# Side-chain swaps in a nanobody against a TIGR04076 family protein

The target was a TIGR04076 family protein from a Candidatus Aenigmatarchaeota archaeon.

Target sequence: MKGSVPFNIGSGGKKKFLITFDREGCIGAFSCSAVDEKLWEKVPEEGKVNLFGAVLNESGLYEIVLEEGQFSPDAETVCPVNVIKIKEITDEQAKEWEDKNRKQ

Starting nanobody, numbered sequentially along its chain: EVQLVESGGGLVQPGGSLRLSCTASGMTSSIPAMGWYRQAPGNQRELAATIISDGRPYYADSVKGRFTISRDKNTVYLQMNSLKPEDTAVYYCHLVQKTRDGNKVTYWGQGTQVTVSS

Computed backbone of the complex, before any changes:
Amino acid sequence: MKGSVPFNIGSGGKKKFLITFDREGCIGAFSCSAVDEKLWEKVPEEGKVNLFGAVLNESGLYEIVLEEGQFSPDAETVCPVNVIKIKEITDEQAKEWEDKNRKQ
Amino acid sequence: EVQLVESGGGLVQPGGSLRLSCTASGMTSSIPAMGWYRQAPGNQRELAATIISDGRPYYADSVKGRFTISRDKNTVYLQMNSLKPEDTAVYYCHLVQKTRDGNKVTYWGQGTQVTVSS
Repeated sequence: MKGSVPFNIGSGGKKKFLITFDREGCIGAFSCSAVDEKLWEKVPEEGKVNLFGAVLNESGLYEIVLEEGQFSPDAETVCPVNVIKIKEITDEQAKEWEDKNRKQ
Repeated sequence: EVQLVESGGGLVQPGGSLRLSCTASGMTSSIPAMGWYRQAPGNQRELAATIISDGRPYYADSVKGRFTISRDKNTVYLQMNSLKPEDTAVYYCHLVQKTRDGNKVTYWGQGTQVTVSS
């Protein structure tokens, strides 16, 4: 039985974004949670946050692909230690990520 | 060179108020966010309040309803009401600048002590 991620992207028309998060560098300032509590979950006992629905990549970063409107870009803006990056990607890149990480 | 000058800290009794201010100078590009972080001894630095360039504020849950952040151009203010002993910390002004190549650079003030004690 396959679990689903909490956010799914649709096809067509909407801009797609890759969000990457260096959890190791997170200092637990919780700015991102203040901006977008549903996506950035506090883990006070570790002094960190989790990026909800993200997968760990081979570089040790957590990442997720989301559509415009499924997240607040302010989380990257306010993070005091630059561990959050949000980058627009193409539909082809989003599909590659989905095929690799969310299906089969 | 970006410089941040903080003022307004001090000693106050529980239930009291303080107003912090921070004026930035030396910026070479836009300022998408300014705000205040706080750090008590032995703890990590954490958000108190931040305000983005469109005027939208964000607050830590522990200060909502008691603190109000506002921004006038290059100056950010933090009105702190109903202060509690757990608000005791060094408060650091924080500024975000976006470089011309789109990268983010952040700056910190020297900090101003806020002490809430009877």

All structures and binding effects described here were computed, and none was tested by experiment.

## 1. p.Tyr58Asp/p.Tyr59Arg/p.Val96Ile

In the starting nanobody, which served as the parent, CDR2 residue Tyr58 lay against target Ala34, Val35 and Asp74 and hydrogen-bonded to Asp74. Binder Tyr59 and Val96 only grazed target Ala34 and Thr77, respectively. With these three swaps, the variant ranked far worse. It could not be placed reliably on the target. Repulsion between the new aspartate and target Asp74 was plausible, but no swap could be singled out.

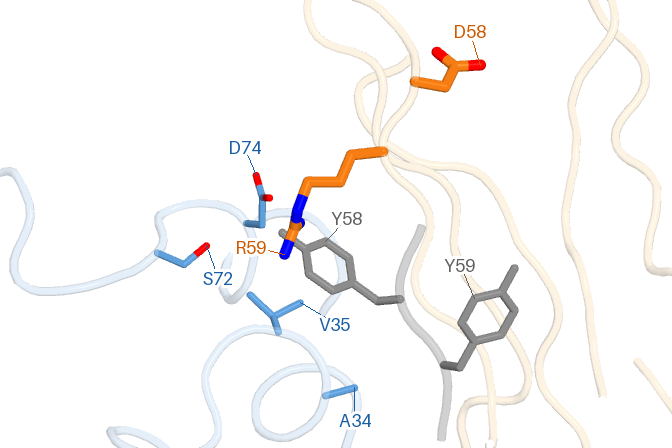
Swaps p.Tyr58Asp/p.Tyr59Arg overlaid on the parent's pose, with old side chains gray, new ones orange, and target Ala34, Val35, Ser72 and Asp74 blue. Dashes in these pictures mark polar contacts in a single prediction; the text follows the consensus of the predictions, so the two can differ.

## 2. p.Ile52Arg/p.His94Asn/p.Val96Thr

Arginine replaced CDR2 Ile52, which rested on target Asp74. In CDR3, asparagine replaced His94, which met target Pro80, and threonine replaced Val96, near target Thr77. Computed binding went down sharply, and no dependable complex emerged. Although arginine could in principle pair with the target's aspartate, the combination removed packing side chains from both loops, which may have mattered more.

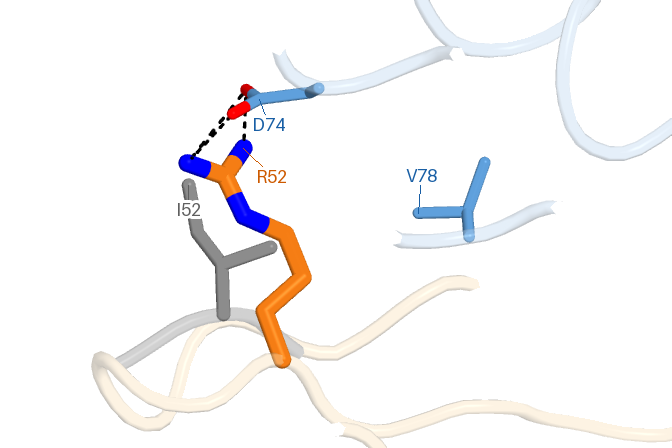
Swap p.Ile52Arg beside target Asp74 and Val78.

## 3. p.Tyr58Glu

Glutamate alone replaced the binder tyrosine that spanned target Ala34, Val35 and Asp74. Predicted affinity decreased greatly. Glu58 kept only the contact with target Val35, and binder Thr50 lost its packing against target Val78. The likely costs were the loss of a broad ring and its hydrogen-bond donor, together with a negative charge introduced near the target's aspartate.

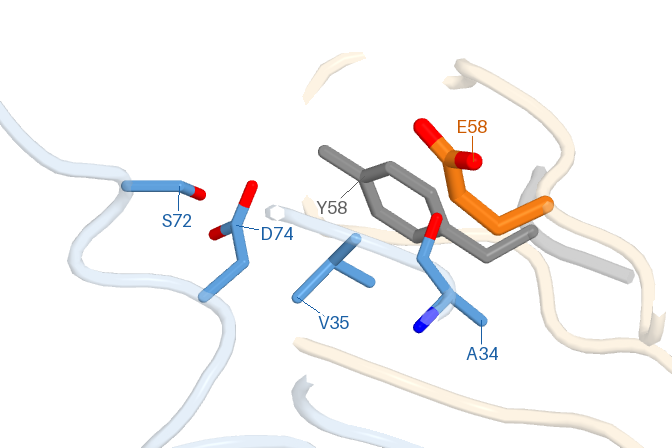
Swap p.Tyr58Glu with target Ala34, Val35, Ser72 and Asp74.

## 4. p.Pro32Arg/p.Arg56Asn/p.Tyr58Asn

In the parent, CDR1 Pro32 brushed target Thr77, while CDR2 residues Arg56 and Tyr58 held target Asp74 through a salt bridge and a hydrogen bond. The modelled interaction got weaker when all three were swapped. Arg32 remained marginal, Asn56 had no lasting contact, and Asn58 reached only target Val35. Binder Val96 gained packing with target Thr77, but Thr50 left target Val78. Giving up both polar links to Asp74 may have contributed.

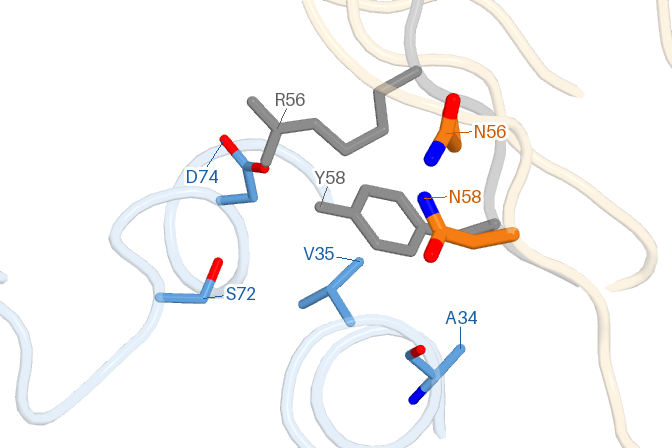
Swaps p.Arg56Asn/p.Tyr58Asn near target Ala34, Val35, Ser72 and Asp74.

## 5. p.Thr50Phe/p.Tyr59Leu/p.Lys104Leu

Binder Thr50 sat against target Val78, and Tyr59 skimmed target Ala34. In CDR3, Lys104 hydrogen-bonded to target Asn82 and the backbone of Glu76 and Cys79, and lay along Thr77 and Asn82. Making all three hydrophobic was predicted to be severely damaging.

Phe50 reached target Val35 as well as Val78, and Leu59 stayed peripheral. Leu104 touched target Glu76 and Thr77 without hydrogen bonds. Binder Glu46 and Tyr58 also lost packing with target Ala29 and Asp74, respectively. The added nonpolar contact apparently could not offset these losses.

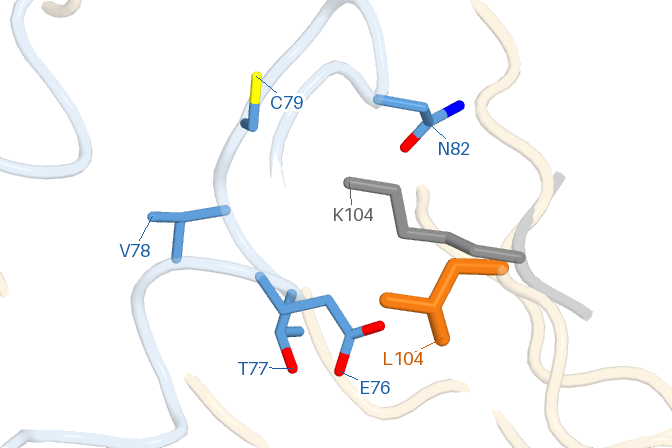
Swap p.Lys104Leu among target Glu76, Thr77, Val78, Cys79 and Asn82.

## 6. p.Tyr59His

Histidine took the place of CDR2 Tyr59, which made only glancing contact with target Ala34. The swap was predicted to be tolerated, with essentially no change in rank, and the parent was retained. His59 touched Ala34 just as lightly, suggesting that the smaller aromatic ring could stand in at this edge of the interface.

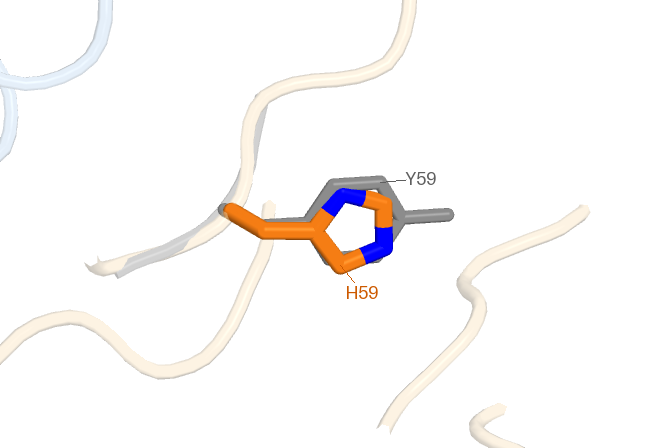
Swap p.Tyr59His, with no target residue near enough to draw.

## 7. p.Pro32Val/p.Tyr58Asp/p.Thr106Pro

Aspartate again replaced binder Tyr58, the partner of target Ala34, Val35 and Asp74. The accompanying swaps changed Pro32, near target Thr77, and CDR3 Thr106, which scarcely reached target Cys79, Pro80 and Asn82. Computed binding fell steeply, and the variant's placement was uncertain. Losing Tyr58 might have sufficed, although proline could also have distorted CDR3 by restricting its backbone.

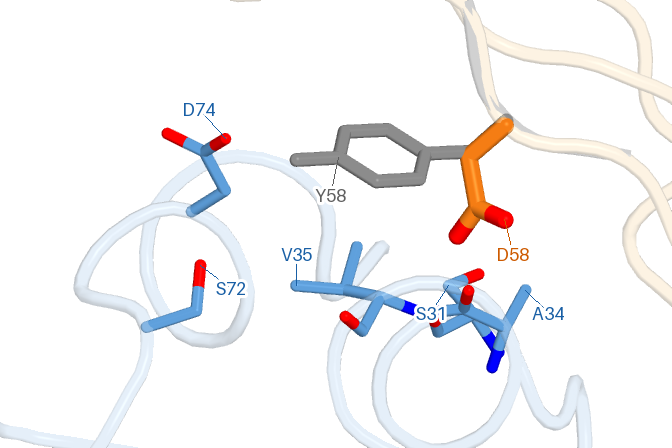
Swap p.Tyr58Asp overlaid on the parent's pose, with target Ser31, Ala34, Val35, Ser72 and Asp74.

## 8. p.Pro32Gln/p.Arg56Asn/p.Thr106Tyr

This variant changed binder Pro32, which grazed target Thr77; Arg56, which formed a salt bridge with target Asp74; and Thr106, at the fringe of target Cys79, Pro80 and Asn82. Predicted affinity increased, and all three swaps were carried into the new parent.

Tyr106 lay across target Pro80, Val81 and Asn82, whereas Gln32 and Asn56 made only faint contacts. Binder His94 gained a hydrogen bond to the backbone of target Pro80, and the backbone of binder Lys104 gained one to target Asn82. The large ring probably covered surface that threonine could hardly reach, although its contribution was not isolated. The salt bridge was dispensable in this combination.

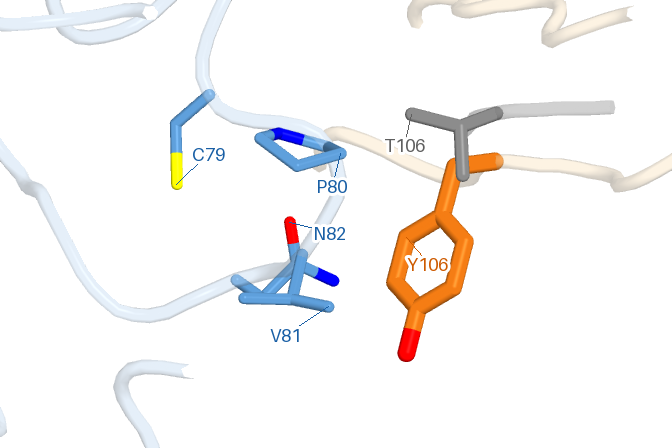
Swap p.Thr106Tyr beside target Cys79, Pro80, Val81 and Asn82.

## 9. p.Asn56Lys/p.Tyr58Asp/p.Tyr106Phe

In the new parent, Asn56 brushed target Asp74, Tyr58 contacted target Ala34, Val35, Asp74 and Val78, and Tyr106 covered target Pro80 through Asn82. Swapping the three gave a far worse rank and no trustworthy binding geometry. A nearby lysine evidently did not rescue a design carrying Asp58, and the effect of removing the hydroxyl at position 106 could not be separated.

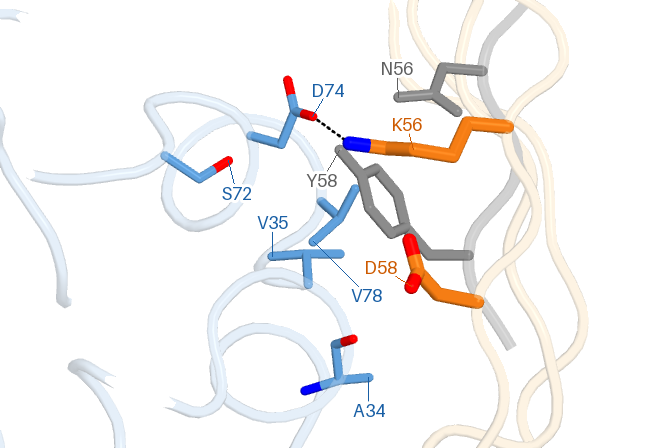
Swaps p.Asn56Lys/p.Tyr58Asp with target Ala34, Val35, Ser72, Asp74 and Val78.

## 10. p.Tyr58Phe/p.Tyr59His/p.Tyr106Lys

Three binder tyrosines were replaced: Tyr58, bonded to target Asp74; Tyr59, beside target Ala34; and Tyr106, over target Pro80 through Asn82. The modelled interaction got much weaker.

Phe58 kept target Ala34 and Val35 but lost Asp74 and Val78, and His59 had no persistent contact. Lys106 hydrogen-bonded to target Asn82 and the backbone of Glu76, Thr77 and Cys79, while abandoning Pro80 and Val81. Among other shifts, binder His94 lost its bond to target Pro80. The new polar contacts seemingly did not repay what was lost.

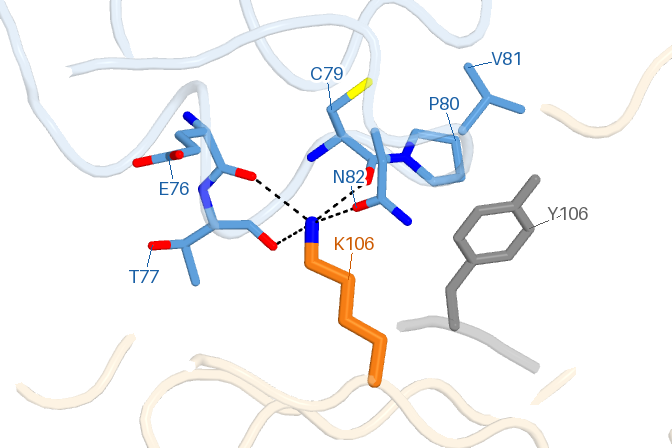
Swap p.Tyr106Lys among target Glu76, Thr77 and Cys79 through Asn82.

## 11. p.Tyr58Leu

Leucine replaced binder Tyr58 against target Ala34, Val35, Asp74 and Val78. A large decrease in predicted affinity followed. Leu58 touched only Val35, and binder Thr50 lost target Val78. CDR3 contacts also rearranged, with some polar links gained and others broken. Hydrophobicity alone thus appeared insufficient at position 58, since leucine lacked both the reach and the hydroxyl of tyrosine.

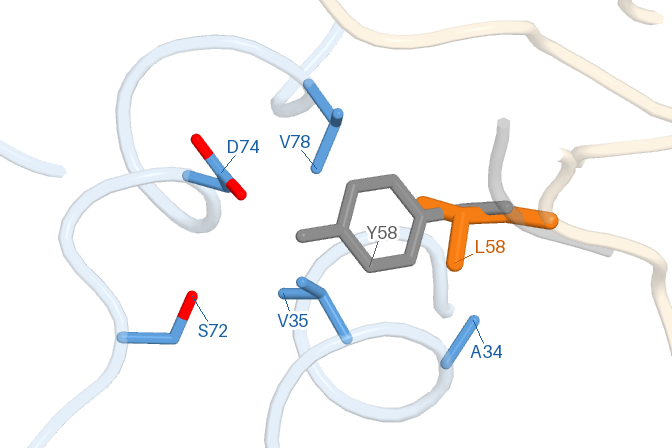
Swap p.Tyr58Leu near target Ala34, Val35, Ser72, Asp74 and Val78.

## 12. p.Tyr106Arg

Arginine replaced the CDR3 tyrosine resting on target Pro80, Val81 and Asn82. Computed binding went down. Arg106 still lay against Pro80 and Val81, and it hydrogen-bonded to target Asn82 and the backbone of Glu76, Cys79 and Val81. Binder Lys104, however, lost hydrogen bonds to Glu76 and Asn82. The two positive residues may have competed for the same acceptors.

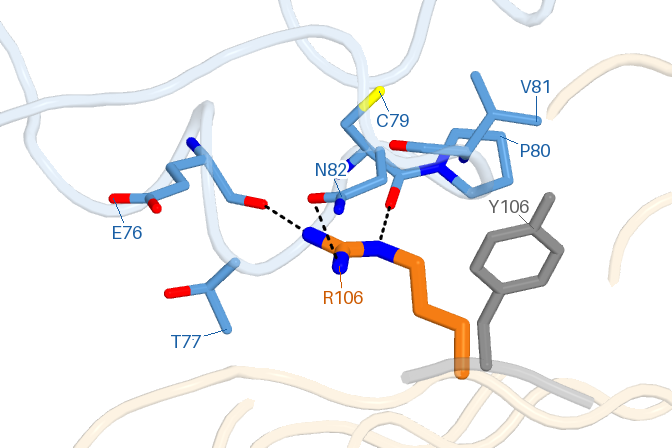
Swap p.Tyr106Arg with target Glu76, Thr77 and Cys79 through Asn82.

## 13. p.Val96Phe

Phenylalanine replaced CDR3 Val96, which only skimmed target Thr77 and Cys79. The modelled interaction got stronger, and this variant became the parent.

Phe96 packed against target Thr77, probably because the larger side chain bridged a gap left by valine. Binder Lys104 also changed partners. It gave up its bond to the backbone of target Glu76 and its own backbone's bond to target Asn82. In exchange, it formed a salt bridge with Glu76 and hydrogen bonds to Asn82 and the backbone of target Ile84. Part of the benefit may therefore have been indirect.

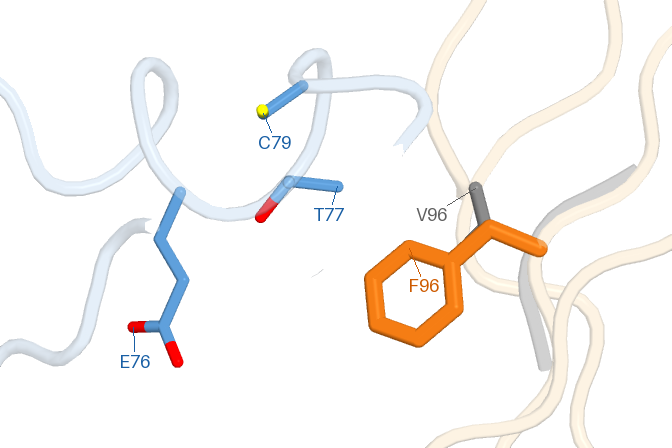
Swap p.Val96Phe beside target Glu76, Thr77 and Cys79.

## 14. p.Tyr59Arg

Binder Tyr59, still in slight contact with target Ala34, was swapped for arginine. The variant ranked worse. Arg59 was similarly peripheral, and binder Ala33 gained packing with target Thr77, so the contacts did not explain the decline.

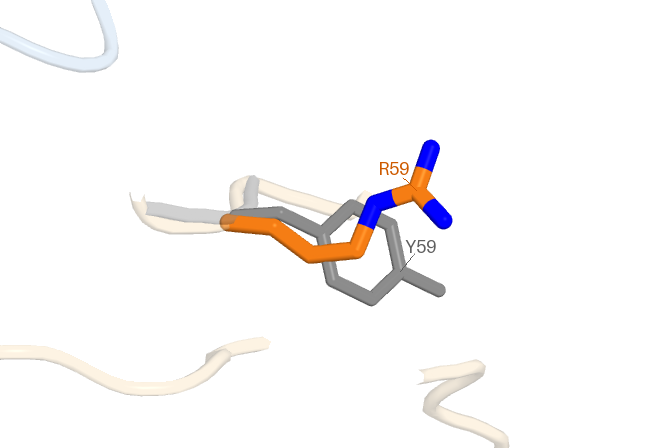
Swap p.Tyr59Arg, with no target residue close enough to show.

## 15. p.Gln32His/p.Tyr59Leu/p.Tyr106Leu

Binder Gln32 and Tyr59 lightly touched target Thr77 and Ala34, respectively, while Tyr106 covered target Pro80 through Asn82. Together, the swaps were predicted to be highly damaging. His32 and Leu59 stayed marginal, and Leu106 hardly reached the tyrosine's former partners. Binder His94 lost its hold on target Pro80, and Tyr58 lost target Val78, although Asp61 gained a salt bridge with target Lys42. Reduced packing around Pro80 was a likely contributor.

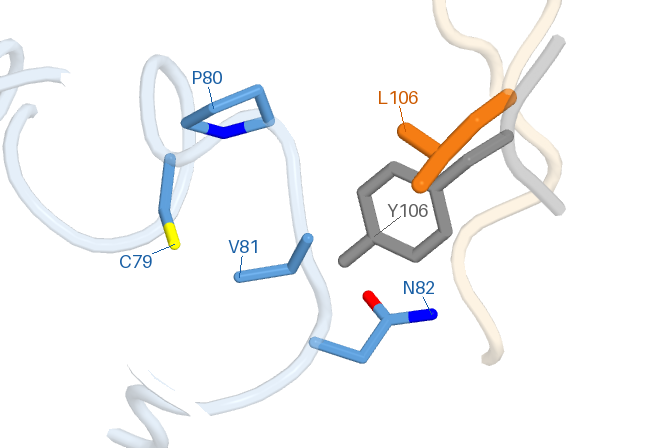
Swap p.Tyr106Leu near target Cys79, Pro80, Val81 and Asn82.

## 16. p.Tyr106Phe

This swap removed only the hydroxyl from binder Tyr106, which lay on target Pro80, Val81 and Asn82. Predicted affinity decreased sharply. Phe106 retained only Val81, and binder Lys104 lost its bonds to target Asn82 and Ile84 while regaining one to the backbone of Glu76. Tyr106 had shown no hydrogen bond to the target in the parent, so its hydroxyl may instead have helped position the ring or suited the polar surroundings.

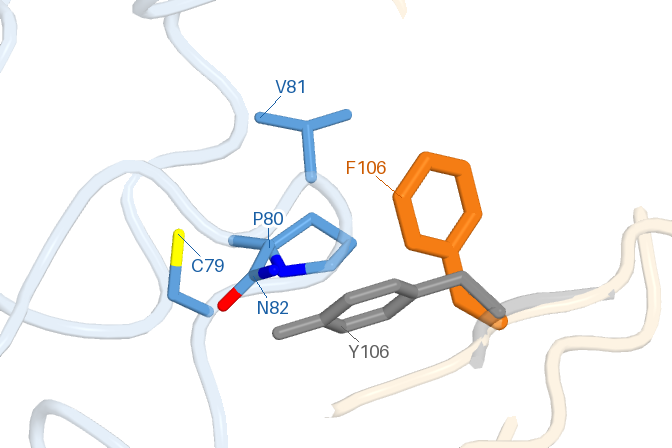
Swap p.Tyr106Phe with target Cys79, Pro80, Val81 and Asn82.

## 17. p.Ile52Arg/p.Tyr58Gln/p.Tyr106Asn

Polar side chains replaced three binder packing residues: Ile52, on target Asp74 and Thr77; Tyr58, on target Ala34, Val35, Asp74 and Val78; and Tyr106, on target Pro80 through Asn82. The variant ranked far below the parent and had no reliable orientation on the target. Removing both rings probably stripped support from CDR2 and CDR3 at once.

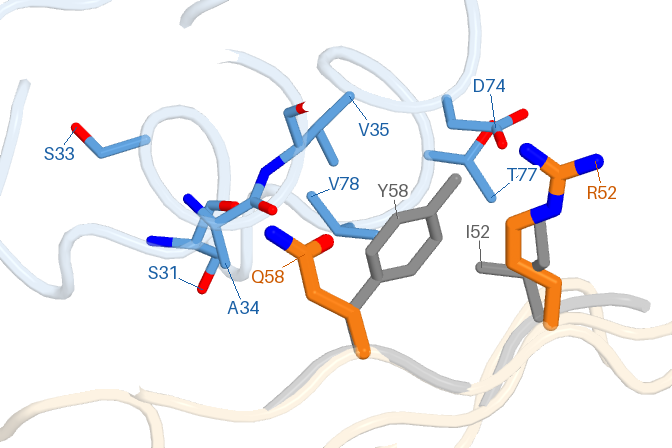
Swaps p.Ile52Arg/p.Tyr58Gln overlaid on the parent's pose, with target residues including Ala34, Val35, Asp74, Thr77 and Val78.

## 18. p.Tyr58Ala

Alanine cut binder Tyr58 back to a methyl group where it had met target Ala34, Val35, Asp74 and Val78. Computed binding went down greatly, and the complex could not be modelled with confidence. Because alanine added no charge, the result suggested that losing the tyrosine was costly even without repulsion from Asp74.

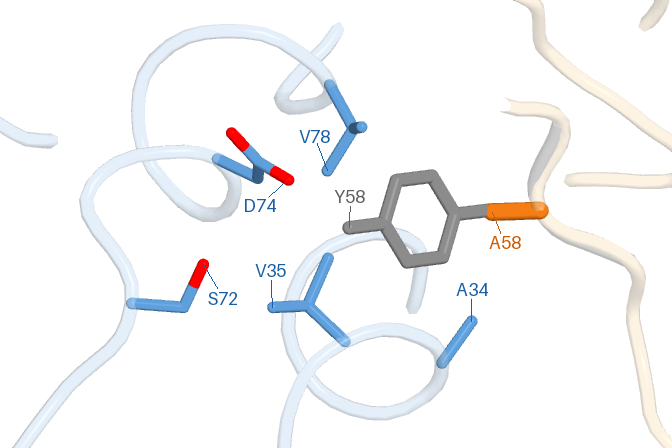
Swap p.Tyr58Ala overlaid on the parent's pose, with target Ala34, Val35, Ser72, Asp74 and Val78.

## 19. p.Tyr58Asn

Asparagine, another hydrogen-bond donor, replaced the binder tyrosine that bonded to target Asp74 and packed against Ala34, Val35 and Val78. The modelled interaction became far weaker, with no convincing placement from which to read contacts. A short amide presumably could neither cover the nonpolar patch nor deliver its donor to Asp74.

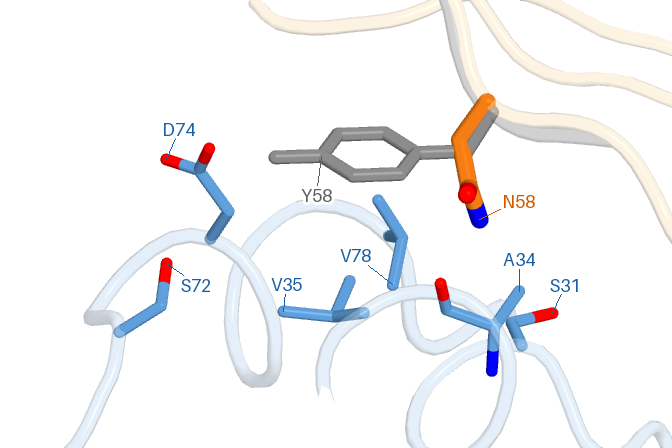
Swap p.Tyr58Asn overlaid on the parent's pose, with target Ser31, Ala34, Val35, Ser72, Asp74 and Val78.

## The final design and what the target favored

The best design was variant 13, which carried p.Pro32Gln/p.Arg56Asn/p.Val96Phe/p.Thr106Tyr. It ranked far better than the starting nanobody, and its interface was predicted with confidence.

Final sequence: EVQLVESGGGLVQPGGSLRLSCTASGMTSSIQAMGWYRQAPGNQRELAATIISDGNPYYADSVKGRFTISRDKNTVYLQMNSLKPEDTAVYYCHLFQKTRDGNKVYYWGQGTQVTVSS

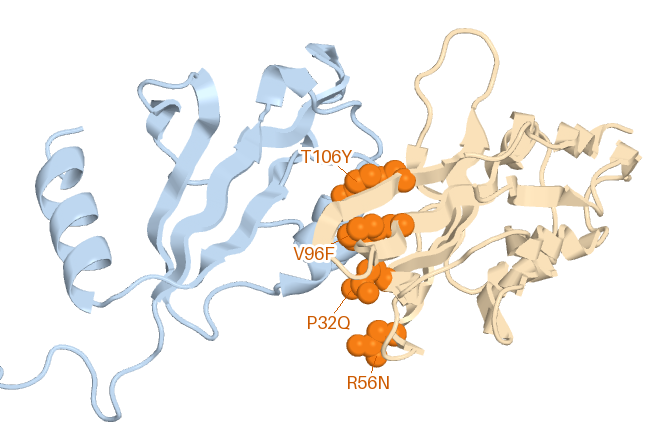
The final complex, with the target pale blue, the binder pale orange, and side chains that differ from the start shown as orange spheres.

The predictions favored a tyrosine in each of two binder loops. In CDR2, Tyr58 combined a ring against target Ala34, Val35 and Val78 with a hydrogen bond to Asp74, and every variant lacking it ranked lower. In CDR3, Tyr106 covered target Pro80, Val81 and Asn82, where neither phenylalanine nor arginine matched it. Phenylalanine was preferred to valine at binder position 96, against target Thr77. Binder Lys104 offered a positive charge to target Glu76 and hydrogen bonds to Asn82 and the Ile84 backbone, although it was never swapped alone.

Around these, binder Thr50 and Ile52 packed against the target helix bearing Asp74, Thr77 and Val78, while binder His94 and Trp108 met target Pro80. Framework residues Tyr37, Gln44 and Leu47 engaged the target stretch from Gly28 to Ser31. None of these supporting positions was tested individually.

The predictions argued against small, acidic or aliphatic side chains at binder position 58, against arginine at 59, and against trading either key tyrosine for extra hydrogen bonds. They favored keeping those rings while extending aromatic packing where a short CDR3 side chain had only just reached the target.